The target is a DUF3788 family protein from Bacteroidaceae.

Target sequence: MIVLFSVKLILTNKEEYPDDSVLERVLQQSYPMYRQMLQQLQAGGIEVAWNYYNDGKAWLGKLMWKKKNLGWLHVYSGMFRITIYFTEKYKPGVIGLDIPQNIKDGFLQASPSGKLIPLTLPIAQEQDLAVLLCLTEYKKKCR

Starting antibody Fv, with each chain numbered sequentially: VH: QVQLQESGPGLVKPSETLSLTCTVSGFSTSFGTWHWVRQAPGKGLEWLGVIIVGVGTKYNTPFTSRLTISVDTSKNQFSLKLSSVTAADTAVYYCARGSILALPHWGQGTLVTVSS VL: EIVLTQSPDFQSVTPKEKVTITCRASQSVSYELHWYQQKPDQSPKLLIKHASTLHSGIPSRFSGSGSGTDFTLTINSLEAEDAATYYCQQYYNLPITFGQGTKLEIK

Folding the sequences together gives this model.
């Protein structure tokens, strides 16, 4: 029997902006990793902009570099994920990056959202941050 | 099992450039955060800066014009250069590896004296 | 930048006593406050990370508490080898900053 776990977005209260205290509470043991990600992204000029989205009834973070959205931050109980979208044009470039093969395989098998192909990256370890930084720096160069 | 070791000249003349290398074993310098911290004799710890591999460098405000931190992944080393030194730069210099916003791994430290 | 102020600067202590050292941050650092021990002529050694998590290999007589702006390092039964200078550190924001240090000496 395969047990499927449903992971649901946790930041669902429109009246509760996801400040540091809220994020610490919901991320629990993952909060230090979130803070390290935030500091490393900020060092590269990337900031998180939070908005509540009515269609999904949750707060999502945008990874903003200047005026460009590099990716999406999704928060769950005790964990978080980054999704970066690429058009087909940049698929060969992503495959050529020095990132783990399992990440490339997930990207190659992803179902497109219109013309955009999602690359989803759970962030749990420092190695995951290295992959994220590689991808966001590449995304800066994409049109 | 992660080990860091500072190396470089122990004596540097005023106005010259202080240059140190940290050799890392047991962990790759191809990712992560790599820091320099110094401690003047009898004083506290002063963070100098970091190289965030894949992103770039960040320096403490007093050092932004004089400090360069770089990494050489082929040698598994990272380096410090501090230009235009004065006697105020006399200190024990430590290299350190960052992990989850703390500094769990430090080198032994090397004393650098700035003197004529 | 975030200033960390330790208290006391110096304390003369007796073995087996309970010792408390405080660190106050100039603004909230949440739980991102770490403690180090430095013995003479040695590099700093990480004791406590994220306010209260004991680093691997550190004796259980050490503990940490606090959040936000007020943090405490406690040594529950001091041993002679604990004579050292203790530093708090934050990386909630760059630049990384340390407290000025608290020196413990044996009476």
């Amino acid at each position: 029997m395969i047990v499927l776990f449903s992971v649901k977005l946790i930041l669902t209260n429109k009246e509760e902006y996801p400040d540091d205290s809220v994020l610490e509470r919901v991320l629990q043991q993952s909060y230090p990793m979130y803070r390290q990600m935030l500091q490393q992204l900020q060092a590269g000029g990337i900031e998180v902009a939070w908005n509540y989205y009515n269609d999904g009834k949750a707060w999502l973070g945008k990874l903003m570099w200047k005026k460009k959205n590099l990716g999406w931050l999704h928060v769950y109980s005790g964990m978080f994920r980054i999704t970066i979208y690429f058009t087909e044009k940049y698929k060969p470039g992503v495959i050529g990056l020095d990132i783990p093969q399992n990440i490339k395989d997930g990207f190659l098998q992803a179902s497109p959202s219109g013309k955009l192909i999602p690359l989803t990256l759970p962030i749990a370890q420092e190695q995951d941050l290295a992959v994220l930084l590689c991808l966001t720096e590449y995304k800066k160069k994409c049109r | 099992q992660v080990q860091l070791q500072e190396s470089g000249p122990g004596l540097v003349k005023p106005s010259e450039t202080l240059s140190l290398t940290c050799t890392v074993s047991g962990f790759s310098t191809s990712f992560g955060t790599w820091h320099w911290v110094r401690q003047a004799p009898g004083k506290g710890l002063e963070w100098l800066g970091v190289i965030i591999v894949g992103v770039g460098t960040k320096y403490n405000t007093p050092f932004t014009s004089r400090l360069t931190i770089s990494v050489d992944t082929s040698k598994n080393q990272f380096s410090l250069k501090l230009s235009s030194v004065t006697a105020a730069d006399t200190a024990v210099y430590y290299c350190a590896r960052g992990s989850i916003l703390a500094l769990p791994h430090w080198g032994q430290g090397t004393l650098v004296t700035v003197s004529s | 930048e975030i200033v960390l102020t330790q208290s006391p600067d110096f304390q003369s202590v007796t073995p087996k006593e309970k010792v408390t050292i405080t660190c106050r941050a100039s603004q909230s650092v949440s739980y991102e406050l770490h403690w180090y021990q430095q013995k003479p002529d040695q590099s700093p050694k990480l004791l406590i990370k994220h306010a209260s998590t004991l680093h691997s290999g550190i004796p259980s007589r050490f503990s940490g508490s606090g959040s936000g702006t007020d943090f405490t390092l406690t040594i529950n039964s001091l041993e002679a080898e604990d004579a050292a200078t203790y530093y708090c550190q934050q990386y909630y924001n760059l630049p990384i900053t340390f407290g000025q240090g608290t020196k413990l000496e044996i009476k």

All structures here are predicted, and the binding outcomes are computed from them rather than measured.

## VH T33G

The mutation T33G in CDR-H1 is predicted to impair binding. VH Thr33 only grazes target Gln40, yet with glycine there the Fv cannot be placed with confidence. So small a contact hardly explains the loss; perhaps the β-branched threonine steadies a loop that glycine loosens. The starting design remains the baseline.

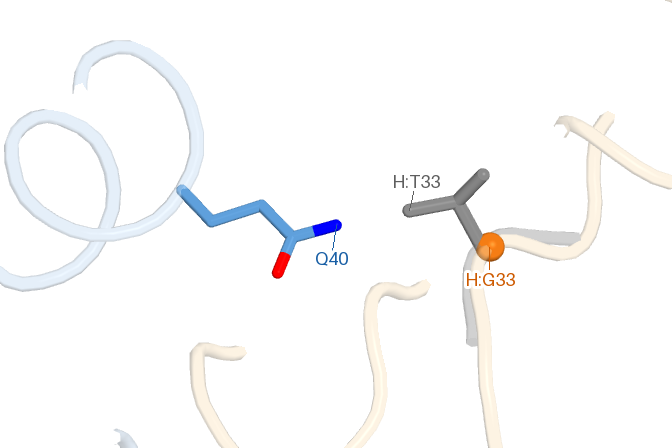
VH T33G near target Gln40, with the mutant laid onto the baseline pose and the old side chain in gray, the new in orange and target residues in blue. Throughout, dashed lines are the polar contacts of just the one model drawn; the description keeps to bonds found in a majority of the models.

## VL E32F

With E32F in CDR-L1, predicted affinity is much higher. The glutamate merely brushes target Tyr31, Pro32 and Arg35, whereas phenylalanine packs against all three. Two rings and the aliphatic stem of an arginine make a plausible seat for an aromatic side chain. Nearby, VL Tyr91 gains a backbone hydrogen bond to target Gln39 and VL Asn93 a hydrogen bond to target Arg35, although VL Tyr92 loses its packing against target Asp20. This mutant becomes the baseline.

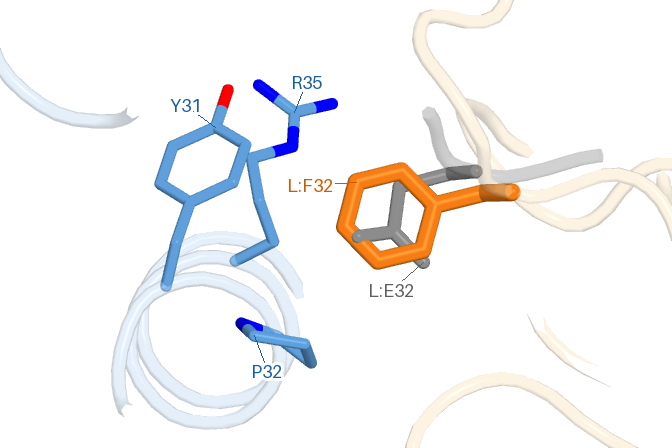
VL E32F beside target Tyr31, Pro32 and Arg35.

## VL S30L

S30L leaves predicted affinity essentially unchanged. VL Ser30 hydrogen-bonds to target Glu24, while leucine rests against target Asp20 and Tyr31, and VH Phe31 adds a contact with target Glu126. The new packing seems to be worth about as much as the lost hydrogen bond, and serine stays.

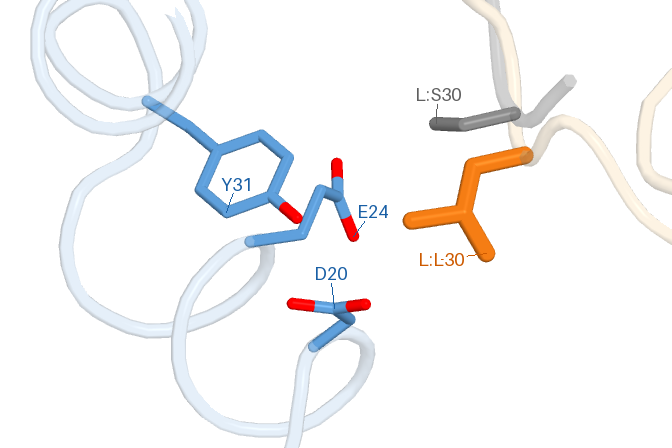
VL S30L with target Asp20, Glu24 and Tyr31.

## VL F32T

The modelled interface deteriorates sharply with F32T. Threonine keeps only a glancing contact with target Arg35, apparently too short to span the patch that phenylalanine covers. Its neighbours suffer too: VL Ser30 loses its hydrogen bond to target Glu24, and VL Tyr31 comes away from target Tyr31 and Pro32. The baseline keeps VL Phe32.

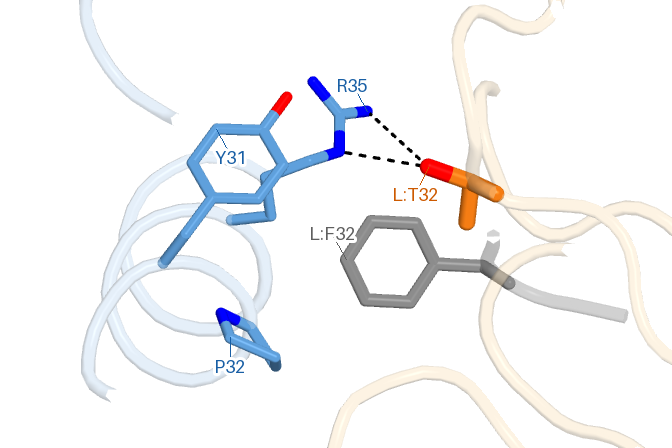
VL F32T next to target Tyr31, Pro32 and Arg35.

## VH F31I

Predicted affinity is lower with F31I in CDR-H1. Both side chains lie against target Gln127 and Ala130, so the contacts alone do not explain the difference. A flat ring may cover this helical surface more fully than a smaller, branched side chain. Phenylalanine is retained.

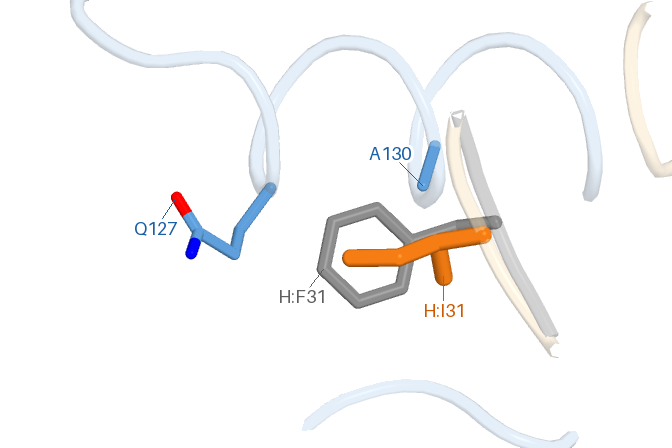
VH F31I alongside target Gln127 and Ala130.

## VH V55I, I100L and L101W

Together, V55I, I100L and L101W are predicted to impair binding severely. In the baseline, VH Val55 sits against target Ala43 and Leu133. VH Ile100 covers target Pro32, Met33 and Glu126, VH Leu101 covers target Arg35 and Gln36, and both make backbone hydrogen bonds to Gln36. The mutant has no reliable docking arrangement and is set aside. All three replacements are hydrophobic, which suggests a problem of shape. The bulky tryptophan is a natural suspect, but its effect is not isolated.

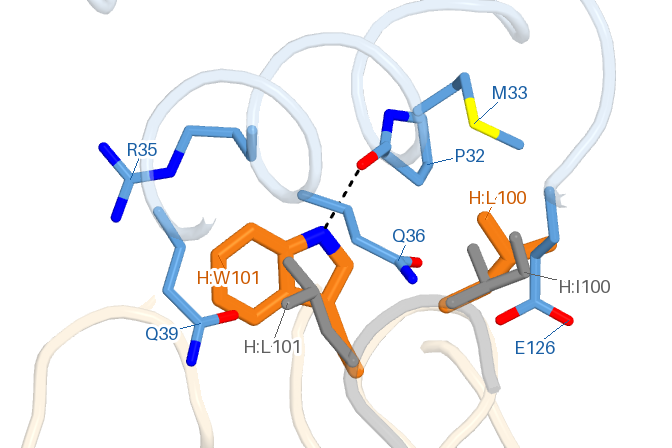
VH L101W and I100L among target Pro32, Met33, Arg35, Gln36, Gln39 and Glu126.

## VH G54H

The modelled interface improves with G54H in CDR-H2. Glycine has only a marginal contact with target Glu137, whereas histidine settles against target Leu133 and Cys134. The imidazole probably covers a hydrophobic stretch of helix that glycine leaves exposed, and no contacts are lost elsewhere. VH His54 joins the baseline.

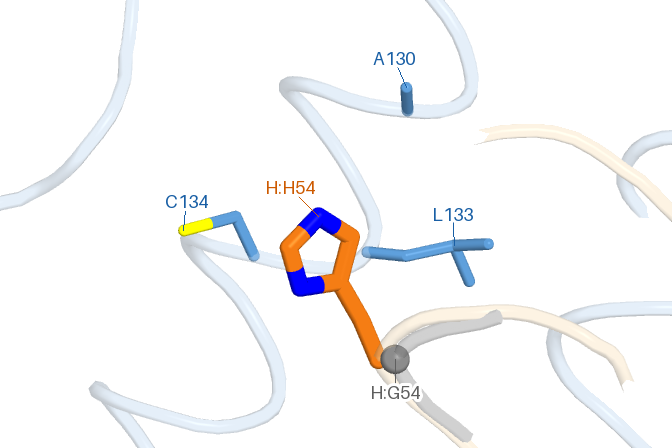
VH G54H with target Ala130, Leu133 and Cys134.

## VL I96Y

I96Y in CDR-L3 lowers predicted affinity. VL Ile96 makes no consistent contact with the target, and tyrosine reaches far enough to hydrogen-bond to target Gln39. However, VL Tyr91 stops packing against that same glutamine. The two tyrosines may compete for space, at a cost the new bond does not repay. The baseline is unchanged.

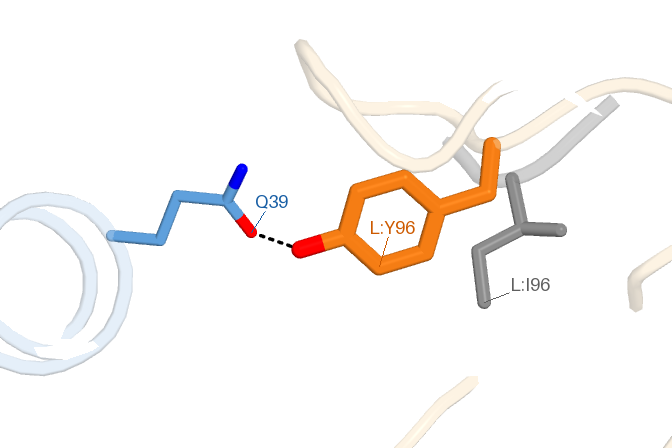
VL I96Y and target Gln39.

## VL Y31R, F32E and Y91S

Combining Y31R, F32E and Y91S is predicted to impair binding. Two salt bridges form, from VL Arg31 to target Glu24 and from VL Glu32 to target Arg35, but both positions give up their packing against target Tyr31 and Pro32. VL Ser91 keeps the backbone hydrogen bond to target Gln39 without the ring's contact. In CDR-H3, Ile100 gains a backbone hydrogen bond to target Glu126 while Leu101 loses its own to target Gln36. The charge pairs apparently fall short of replacing three aromatic rings, and the mutant is not kept.

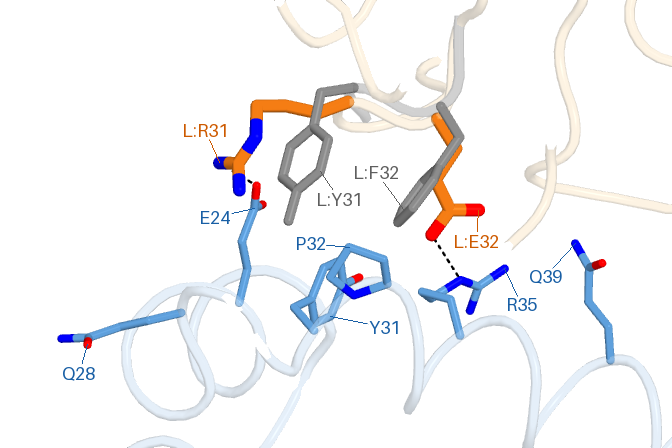
VL F32E and Y31R facing target Glu24, Gln28, Tyr31, Pro32, Arg35 and Gln39.

## VL F32E, Y91S and I96Y

When F32E and Y91S come with I96Y, predicted affinity is higher. VL Tyr96 now both hydrogen-bonds to target Gln39 and packs against it. VL Ser91 preserves its backbone bond to that glutamine, and VH Leu101 also closes on it.

There are costs. VL Glu32 retains only target Arg35 from the phenylalanine's patch, VL Tyr31 leaves target Tyr31 and Pro32, and VL Tyr92 loses its backbone bond to target Gln39. Since I96Y alone is unfavourable, a reasonable inference is that the small serine makes room for the new ring, though Y91S is never separated from F32E. All three mutations enter the baseline.

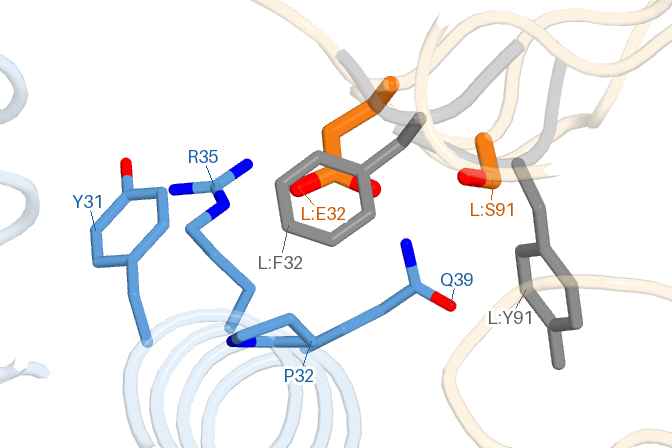
VL F32E and Y91S with target Tyr31, Pro32, Arg35 and Gln39.

## VH L101F

Predicted affinity is far lower with L101F in CDR-H3. VH Leu101 nestles among target Arg35, Gln36 and Gln39, across a turn of helix, and makes a backbone hydrogen bond to Gln36. Phenylalanine loses all of this and just skims target Pro32. The site appears to fit leucine too closely to take a larger, rigid ring, and leucine stays.

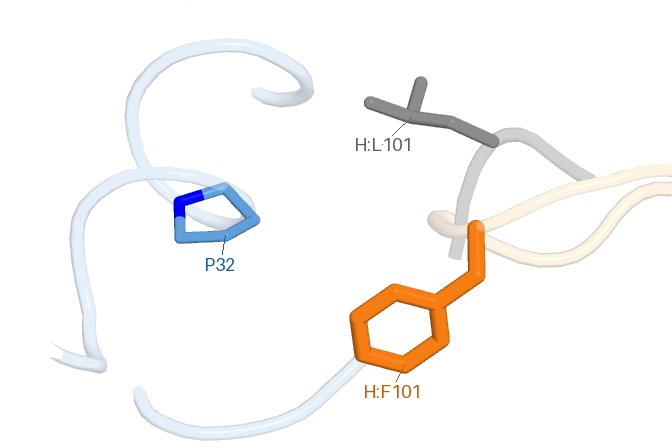
VH L101F near target Pro32, with the baseline binder laid onto the mutant's pose.

## VH S99L

S99L makes no appreciable difference to predicted binding. VH Ser99 hydrogen-bonds to target Glu126; leucine leans against that glutamate instead, while VH Ile100 loses its own packing there. This looks like an even exchange, and the baseline keeps serine.

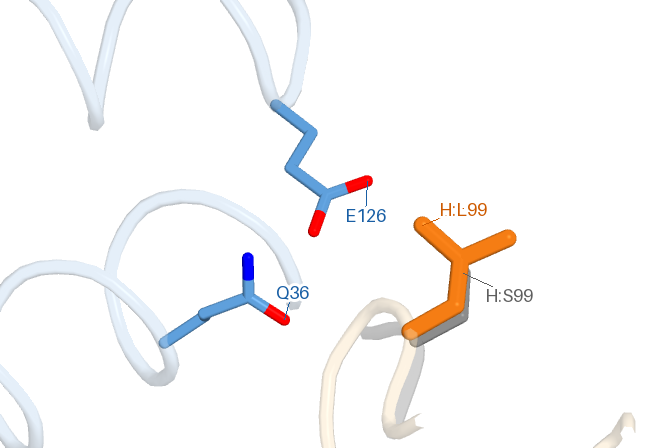
VH S99L beside target Gln36 and Glu126.

## VL Y31R

On its own, Y31R is predicted to improve binding. In this baseline VL Tyr31 packs only against target Glu24, and arginine keeps that contact while adding a salt bridge. With the tyrosine already away from target Tyr31 and Pro32, there is presumably little packing left to sacrifice. The mutation is carried forward. The result differs from the unfavourable Y31R, F32E and Y91S mutant only by I96Y, so VL Tyr96 is predicted to help in this setting.

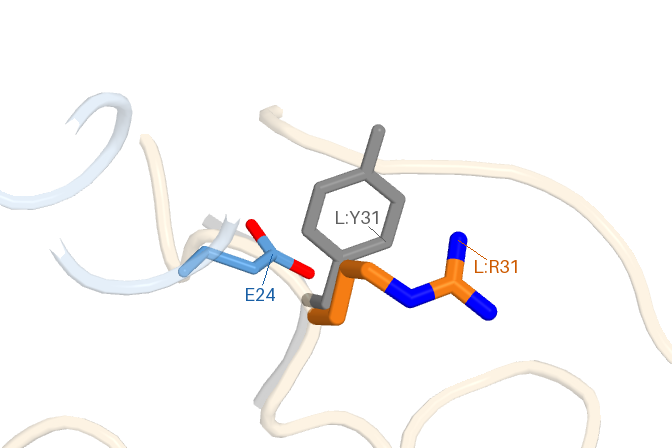
VL Y31R opposite target Glu24.

## VH K58I and L101G with VL Y96T

With VH K58I, VH L101G and VL Y96T, the modelled interface deteriorates greatly. VH Ile58 touches target Ala43 as the lysine does, but VH Gly101 keeps only a faint contact with target Gln36, and VL Thr96 no longer holds target Gln39. Farther away, VH Phe31 loses target Gln127 and Ala130, and VH His54 also loses Ala130. New contacts from VH Ser99 to target Gln36 and Glu126, and from VH Ile100 to target Gln40, do not compensate. Stripping two side chains from around target Gln39 is the likely cause, although no single mutation can be blamed. The baseline stands.

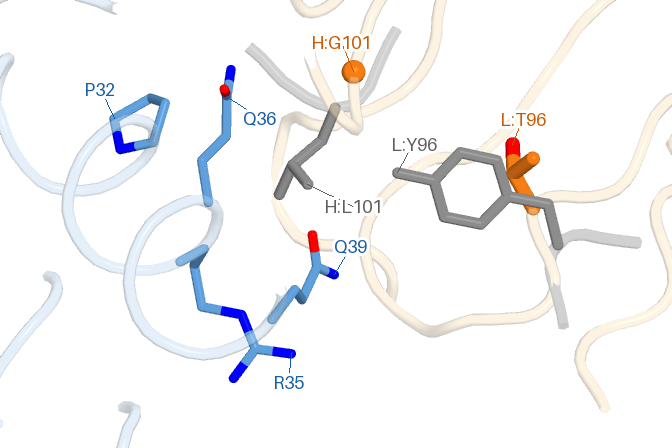
VH L101G and VL Y96T with target Pro32, Arg35, Gln36 and Gln39.

## What the predictions favor

The best design in the series carries VH G54H and VL Y31R, Y91S and I96Y, with VL Glu32 as at the start. Its predicted affinity is much higher than that of the starting Fv.

Its sequence: VH: QVQLQESGPGLVKPSETLSLTCTVSGFSTSFGTWHWVRQAPGKGLEWLGVIIVHVGTKYNTPFTSRLTISVDTSKNQFSLKLSSVTAADTAVYYCARGSILALPHWGQGTLVTVSS VL: EIVLTQSPDFQSVTPKEKVTITCRASQSVSRELHWYQQKPDQSPKLLIKHASTLHSGIPSRFSGSGSGTDFTLTINSLEAEDAATYYCQQSYNLPYTFGQGTKLEIK

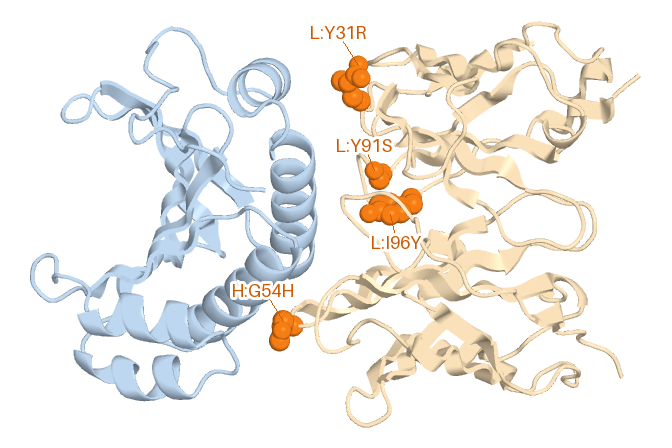
The whole final complex, with the target in pale blue, the binder in pale orange and side chains that differ from the start as orange spheres.

The predictions favor a close fit along the target helix from Pro32 to Gln40. VH Ile100 and Leu101 supply aliphatic packing and backbone hydrogen bonds there, while VL Tyr96 holds target Gln39 and VL Tyr92 links target Asp20 and Arg35. The VL choices depend on one another. With Tyr91 and Ile96, position 32 strongly prefers phenylalanine to glutamate or threonine, but Glu32, Ser91 and Tyr96 do better as a set. In that setting, a positively charged VL Arg31 suits target Glu24.

On the target helix from Glu126 to Cys134, the models favor rings at VH 31 and 54. VH Val55 adds hydrophobic contact, and VH Arg97, which is never varied, forms a salt bridge with target Glu126. VL 30 and VH 99 each accept serine or leucine.

The predictions argue against glycine at VH 33, an aromatic ring at VH 101, tyrosines at both VL 91 and 96, and shrinking VH 101 and VL 96 together. An added hydrogen bond or salt bridge appears to pay best when the packing around target Gln39 is preserved.